# A Nanobody on the Strands of AmiB

The β-strands at this site on AmiB, an N-acetylmuramoyl-L-alanine amidase from Enterobacterales, pose a mixed chemical problem. Positively charged arginines and lysines lie among nonpolar side chains and backbone hydrogen-bonding groups, and a binder must accommodate them all at close range. Here a nanobody (VHH) is mutated stepwise, and each mutant is compared with the running best. Every structure and every gain, loss or tie is a computed estimate, not a measurement.

Target: MINRVKSWLMAATVLFCAQTGAATLSDIQVSNGDNQARITFSFMGDPEYAFSQDDKRSVALDIKQTGVIKGLPLQFSGNNLVHSIRSGTPKDNQSLRLVVDLTQNGKTRAVKQQNGANYMVIFTINADARRRLHHHR

Starting nanobody: EVQLVESGGGLVQAGGSLRLSCAASGSTFSDSVLGWYRQAPGKQRVVVASILDDGATLYSNSVKGRFTISRDNAKNTVYLQMNSLKPEDTAVYYCWLQEDINNEYWGQGTQVTVSS

Predicted complex (target, then binder):
């Protein structure tokens, strides 16, 4: 009788391992100027992700995560370097895709920062220097 | 072509210090993002510290307050000052340079071993 209660308690312990592996995008913060921008993607856990930039006006971020990303699209005024952050077509049913659209050609860099079990991925985006020609009278 | 050469690794006792250096050859150092990653045996390579093209610095929480990343654009060199070293800092340390999201480069790695 007592040994069967111990076996039941061991099965209950297995239920505490409900979260397996995958990181979750939890926040997007944008610092947006006319020729420079910084986007911080905050994750609960260590994200599996990839970047691609097939043209100079957009950057894609693919995240191994299921579900949906709430609060997209983000839209910004035409004066800002980042025009929008939107959902794209996922690579598969276990991933999500974000697309950052720019108002002009830009160079993007990405750095990762770890803070304990949480991570941030930070895009730093600079407009092409030649597009900084000022409009004056 | 960008090449990265690390130096300054070695064996040190816990509580000690080491300074890593990474000399870059190539034309874009001052416009690049630099960083240090590390890989402990049997583990994945993880970010330790980064320094952006504007000089802003980022640190993983495990090294914040103990490690300092810096760059000297005139010498095309990035540094990692490692103070108050712990056995868990034992790893191969890799220099990392990113010109943009599509172009990144890695050094060969330098071993850091911290004995208790």
């Amino acid at each position: 009788m007592i040994n069967r209660v111990k076996s039941w308690l061991m099965a209950a312990t297995v239920l505490f391992c409900a979260q397996t592996g995958a990181a979750t995008l939890s926040d997007i913060q944008v610092s947006n100027g006319d020729n420079q921008a910084r986007i911080t993607f905050s994750f609960m856990g260590d994200p599996e992700y990839a970047f691609s930039q097939d043209d100079k006006r957009s950057v894609a971020l693919d995240i191994k995560q299921t579900g949906v990303i709430k609060g997209l699209p983000l839209q910004f005024s035409g004066n800002n370097l980042v025009h929008s952050i939107r959902s794209g077509t996922p690579k598969d049913n276990q991933s999500l895709r974000l697309v950052v659209d720019l108002t002009q050609n830009g160079k993007t860099r990405a750095v990762k920062q770890q803070n304990g079990a949480n991570y941030m991925v930070i895009f730093t985006i600079n407009a092409d220097a030649r597009r900084r020609l000022h409009h004056h009278r | 072509e960008v090449q990265l050469v690390e130096s300054g690794g070695g064996l040190v006792q816990a509580g000690g210090s080491l300074r890593l250096s990474c000399a870059a050859s190539g034309s874009t150092f001052s416009d690049s993002v630099l960083g240090w990653y590390r890989q402990a045996p049997g583990k994945q390579r993880v970010v330790v510290a980064s320094i952006l093209d504007d000089g802003a610095t980022l640190y993983s929480n495990s090294v914040k307050g103990r490690f300092t990343i810096s760059r000297d654009n005139a010498k095309n060199t990035v540094y990692l000052q490692m103070n108050s070293l712990k056995p868990e800092d034992t790893a191969v340390y890799y220099c990392w340079l990113q010109e943009d999201i599509n172009n990144e480069y890695w050094g060969q790695g330098t071993q850091v071993t911290v004995s208790s």

Numbering is sequential along each chain, not by an antibody scheme. All mutations are in the nanobody.

At the outset, the nanobody's CDR1 loop meets target R109, CDR2 reaches target R38, R109, V111, Q113 and I122, and CDR3 follows the target strand from K107 to V111 while also touching F51 and Q53.

## 1. Two leucines in CDR2

Once L52→A + L58→F is adopted, the binder is predicted to bind far more loosely. Both leucines rest against target V111, and L58 also meets target I122. Shrinking one and enlarging the other may spoil this nonpolar fit, but the mutant has no reliable pose, and their effects cannot be separated.

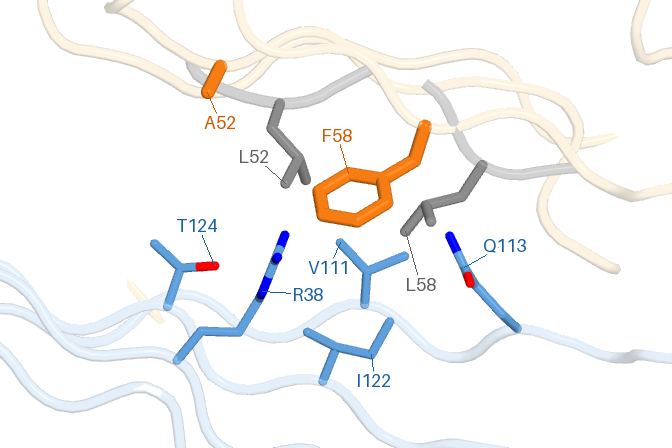
L52→A + L58→F near target V111 and I122, with old side chains gray, new ones orange and target residues blue. In every panel, a dashed line is a polar contact in that particular model; the text counts only contacts that most of the models share.

## 2. Positions 32 and 52

Given S32→D + L52→Y, the mutant is expected to roughly equal the running best. CDR1 position 32 only grazes target R109, even as an acid. Tyrosine keeps the leucine's contact with target V111, and framework V47 gains one with target Q113. The starting design remains the running best.

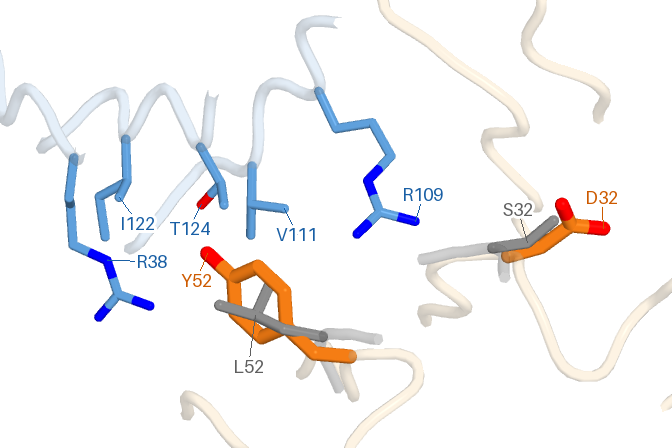
L52→Y + S32→D near target R109 and V111.

## 3. Positions 28 and 98

The predicted affinity conferred by T28→S + Q98→E about equals that of the running best. CDR1 position 28 has no lasting target contact in either form. In CDR3, glutamate lies against target R109 and hydrogen-bonds to the target A110 backbone, as glutamine does. The added negative charge forms no salt bridge, and the pair is set aside.

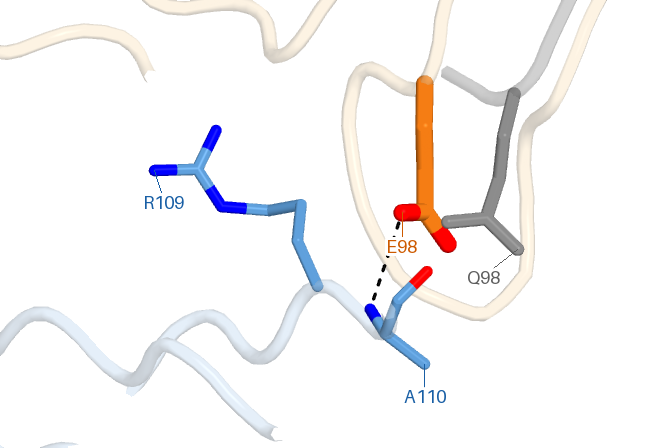
Q98→E beside target R109 and A110.

## 4. Positions 32 and 102

Computed affinity following S32→G + N102→T turns out essentially unchanged. Glycine, like serine, only skims target R109. In CDR3, threonine loses the asparagine's hydrogen bond to the target Q53 backbone, while binder D53 gains one to target N126, perhaps in compensation. Neither mutation is kept.

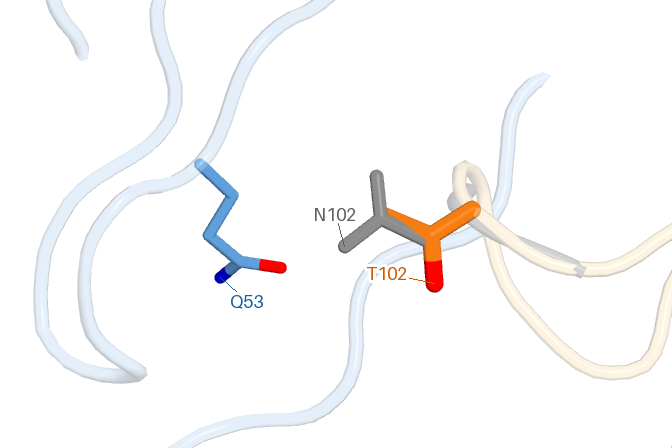
N102→T near target Q53.

## 5. Positions 50 and 52

With S50→D + L52→A in place, the binder is predicted to underperform the running best by a wide margin, and no dependable pose emerges. In CDR2, S50 brushes target V111 and L52 sits against it. Placing a charge by this valine while removing nonpolar cover is plausibly costly. L52→A is common to both large losses so far, but is not tested alone.

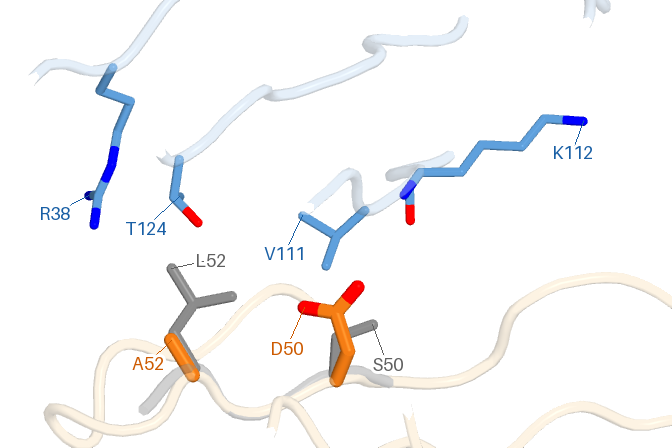
L52→A + S50→D near target V111 and K112, with the mutant laid onto the earlier design's pose.

## 6. An amide in CDR3

Once N102→Q is adopted, the binder is predicted to bind more tightly. Glutamine preserves the hydrogen bond to the target Q53 backbone and adds close packing against that residue. Its extra methylene probably supplies the reach to do both. This mutant becomes the running best.

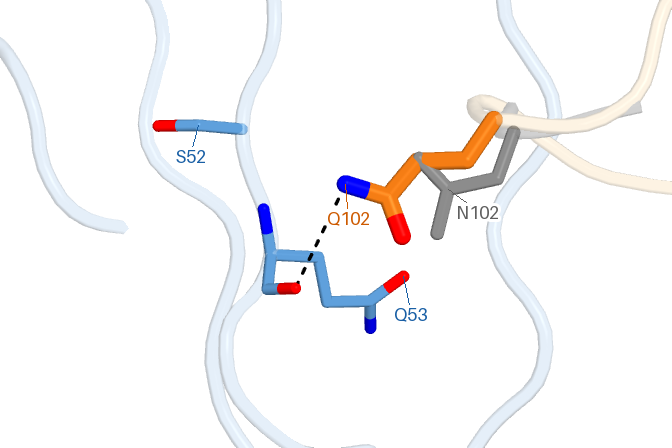
N102→Q beside target S52 and Q53.

## 7. Positions 52 and 102

Given L52→F + Q102→D, the mutant is expected to fall far short of the running best. The mutations disturb both the leucine against target V111 and the glutamine against target Q53. Aspartate is shorter than glutamine and cannot donate a side-chain hydrogen bond, which may matter, but no trustworthy pose is available to show it.

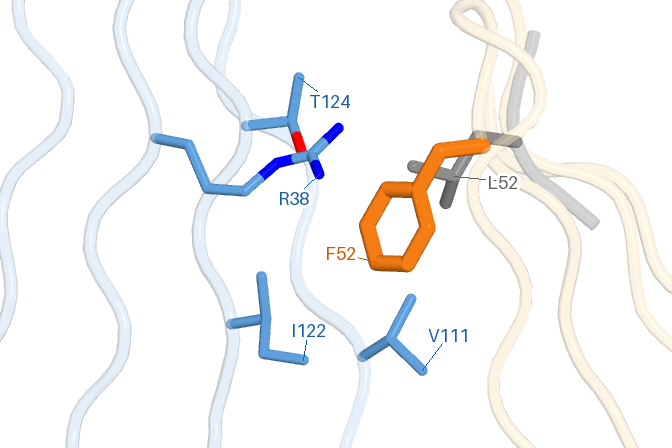
L52→F near target V111 and T124.

## 8. Position 52 alone

The predicted affinity conferred by L52→F trails that of the running best. The ring touches target V111 and T124, and binder D53 gains a hydrogen bond to target N126. However, binder L58 leaves target V111, and binder D31 loses the salt bridges to target K107 and R109 that it makes in the running best.

The ring seems to shift the interface, although bulk alone cannot be the reason, since tyrosine is tolerated in mutant 2. The larger loss in mutant 7 suggests that Q102→D carries its own cost.

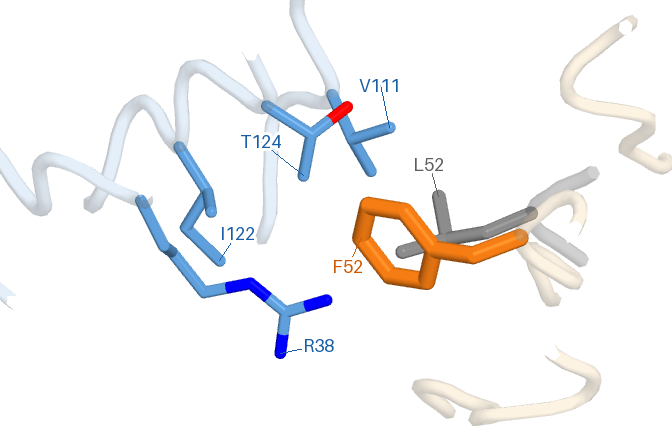
L52→F beside target V111 and T124.

## 9. A branched side chain in CDR3

Computed affinity following I101→V turns out about the same. Valine retains the backbone-to-backbone hydrogen bond with target T108 and the packing against target F51, T108 and A110, exchanging contact with F123 for R109. Either β-branched residue apparently suits this position. The running best keeps isoleucine.

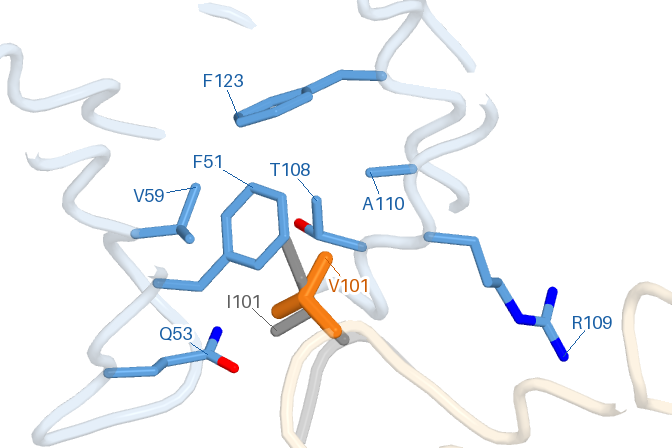
I101→V among target F51, T108, R109, A110 and F123.

## 10. An acid in CDR3

With D100→Q in place, the binder is predicted to match the running best. Aspartate lies against target K107, whereas glutamine only brushes target K56, K107, T108 and R109. Binder Q102 gains contact with target S52, and framework N61 loses a hydrogen bond to target N115. The charge at position 100 seems dispensable, but the mutation is not retained.

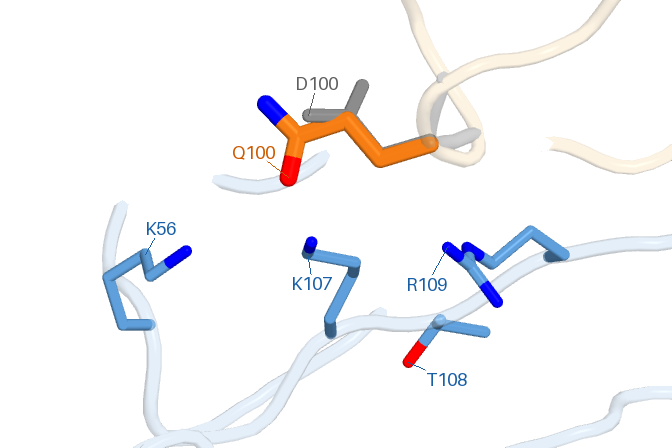
D100→Q near target K56, K107, T108 and R109.

## 11. Neighbors in CDR3

Once I101→V + Q102→F is adopted, the binder is predicted to bind more tightly. Valine makes the same contacts as in mutant 9. Phenylalanine gives up the hydrogen bond to target Q53 but spreads across target F51, S52 and Q53, while binder Y59 loses its backbone hydrogen bond to target Q113.

Because I101→V alone is neutral, the gain probably comes from the ring covering more of this strand. Both mutations enter the running best.

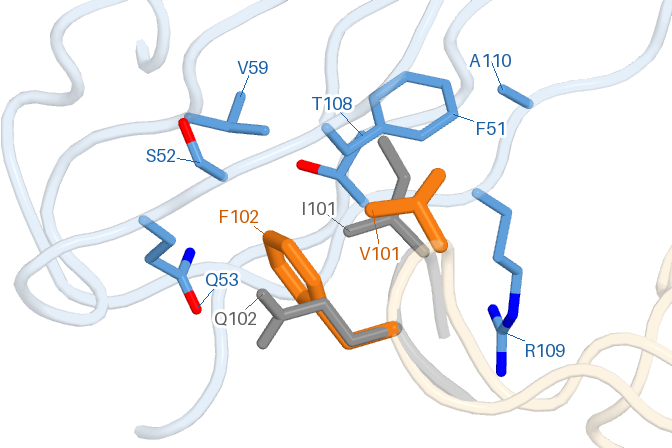
I101→V + Q102→F beside target F51, S52, Q53 and T108.

## 12. The base of CDR3

Given W96→V, the mutant is expected to about equal the running best. Tryptophan touches target V111, while the smaller valine makes no persistent contact. Binder Y59 recovers its backbone hydrogen bond to target Q113, which may offset the loss. Tryptophan stays, although it appears inessential.

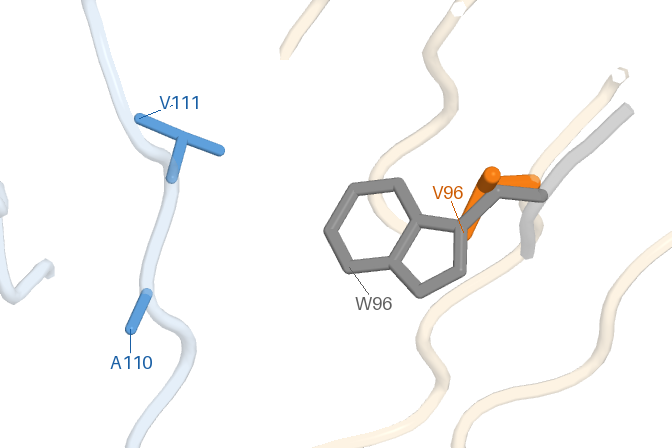
W96→V near target A110 and V111.

## 13. The far end of CDR2

The predicted affinity conferred by L58→S + Y59→V trails that of the running best. L58 spans target V111, Q113 and I122, but serine reaches only Q113. Position 59 goes from grazing target Q113 and Q114 to no stable contact. Binder S50 also leaves target V111, and binder D100 leaves target K107. Lost nonpolar cover is a likely cause, though neither mutation is isolated.

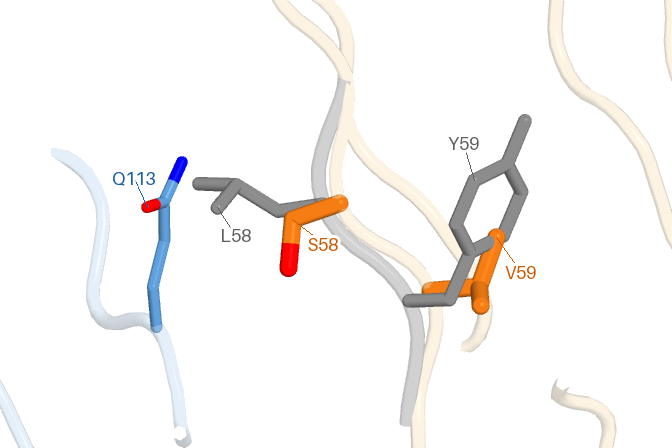
L58→S + Y59→V near target Q113, with the old binder laid onto the new pose.

## 14. Positions 31 and 101

Computed affinity following D31→R + V101→F turns out much lower, with no credible pose. In CDR1, D31 forms salt bridges with target K107 and R109, where arginine would set like charges together. Phenylalanine may also crowd the space valine occupies among target F51, T108, R109 and A110. Either could explain the loss.

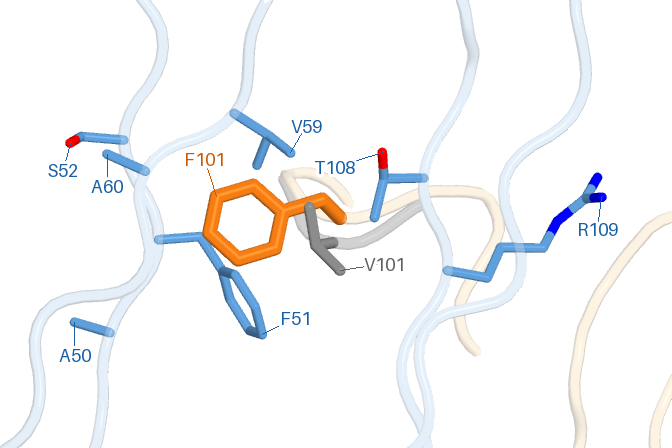
V101→F near target F51, T108 and R109, with the mutant laid onto the earlier design's pose.

## 15. Positions 52 and 101

With L52→W + V101→N in place, the binder is predicted to underperform the running best severely. Tryptophan puts a large indole where leucine meets target V111, and asparagine brings a polar amide to valine's place beside target F51 and A110. Both are plausible liabilities, but the pose is too uncertain to distinguish them.

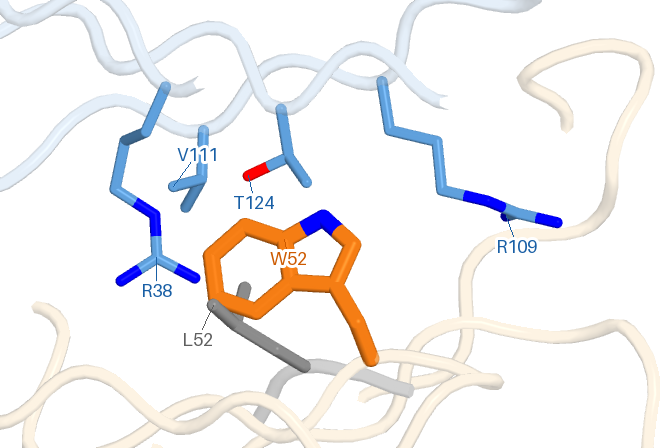
L52→W near target R109 and V111.

## 16. An acid in CDR2

Once D53→I is adopted, the binder is predicted to bind more tightly. The salt bridge to target R109 gives way to packing against the same residue. Arginine has a hydrocarbon stem that isoleucine can cover without the cost of desolvating a carboxylate, and binder D31 still pairs with its charge, which may explain the gain. The mutation is kept.

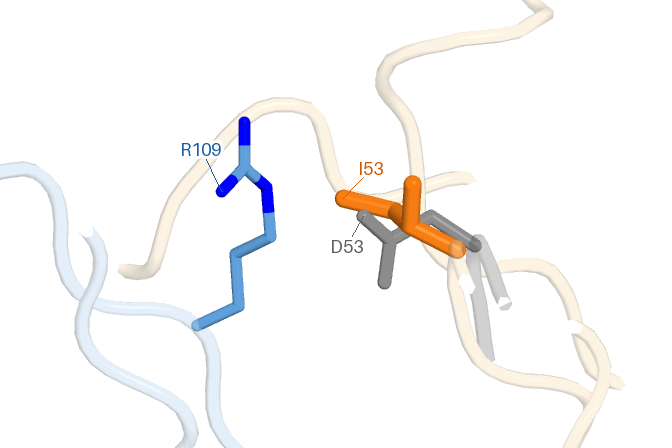
D53→I beside target R109.

## The resulting design

Mutant 16 is the overall best, differing from the start by D53→I + I101→V + N102→F. Its modelled interface is confident, and its predicted binding is far stronger than that of the starting nanobody.

Final nanobody: EVQLVESGGGLVQAGGSLRLSCAASGSTFSDSVLGWYRQAPGKQRVVVASILIDGATLYSNSVKGRFTISRDNAKNTVYLQMNSLKPEDTAVYYCWLQEDVFNEYWGQGTQVTVSS

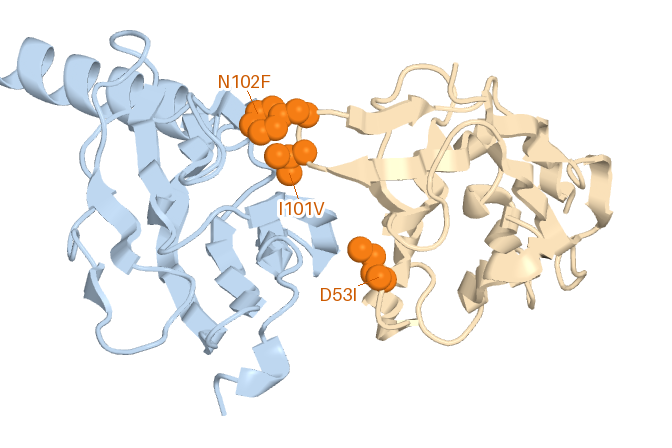
The final complex, with the target pale blue, the binder pale orange and side chains that differ from the start as orange spheres.

## What this target wants

The predictions favor a binder that follows the target strand from K107 to V111 and covers its nonpolar surfaces. Binder positions 98, 99 and 101 supply hydrogen bonds along it, with valine or isoleucine at 101. At binder position 102, phenylalanine against target F51, S52 and Q53 is preferred to glutamine, and glutamine to asparagine.

Around target R109, the favored arrangement combines an acid at binder position 31 with isoleucine at 53. Around target V111 and I122, leucines at binder positions 52 and 58 are the best-supported choices. Binder positions 28, 32, 96 and 100 tolerate the replacements tried.

The predictions disfavor phenylalanine at binder position 52. Less certainly, because they occur only in paired mutations, they also warn against arginine at 31, aspartate at 50 or 102, alanine or tryptophan at 52, serine or phenylalanine at 58, and phenylalanine or asparagine at 101.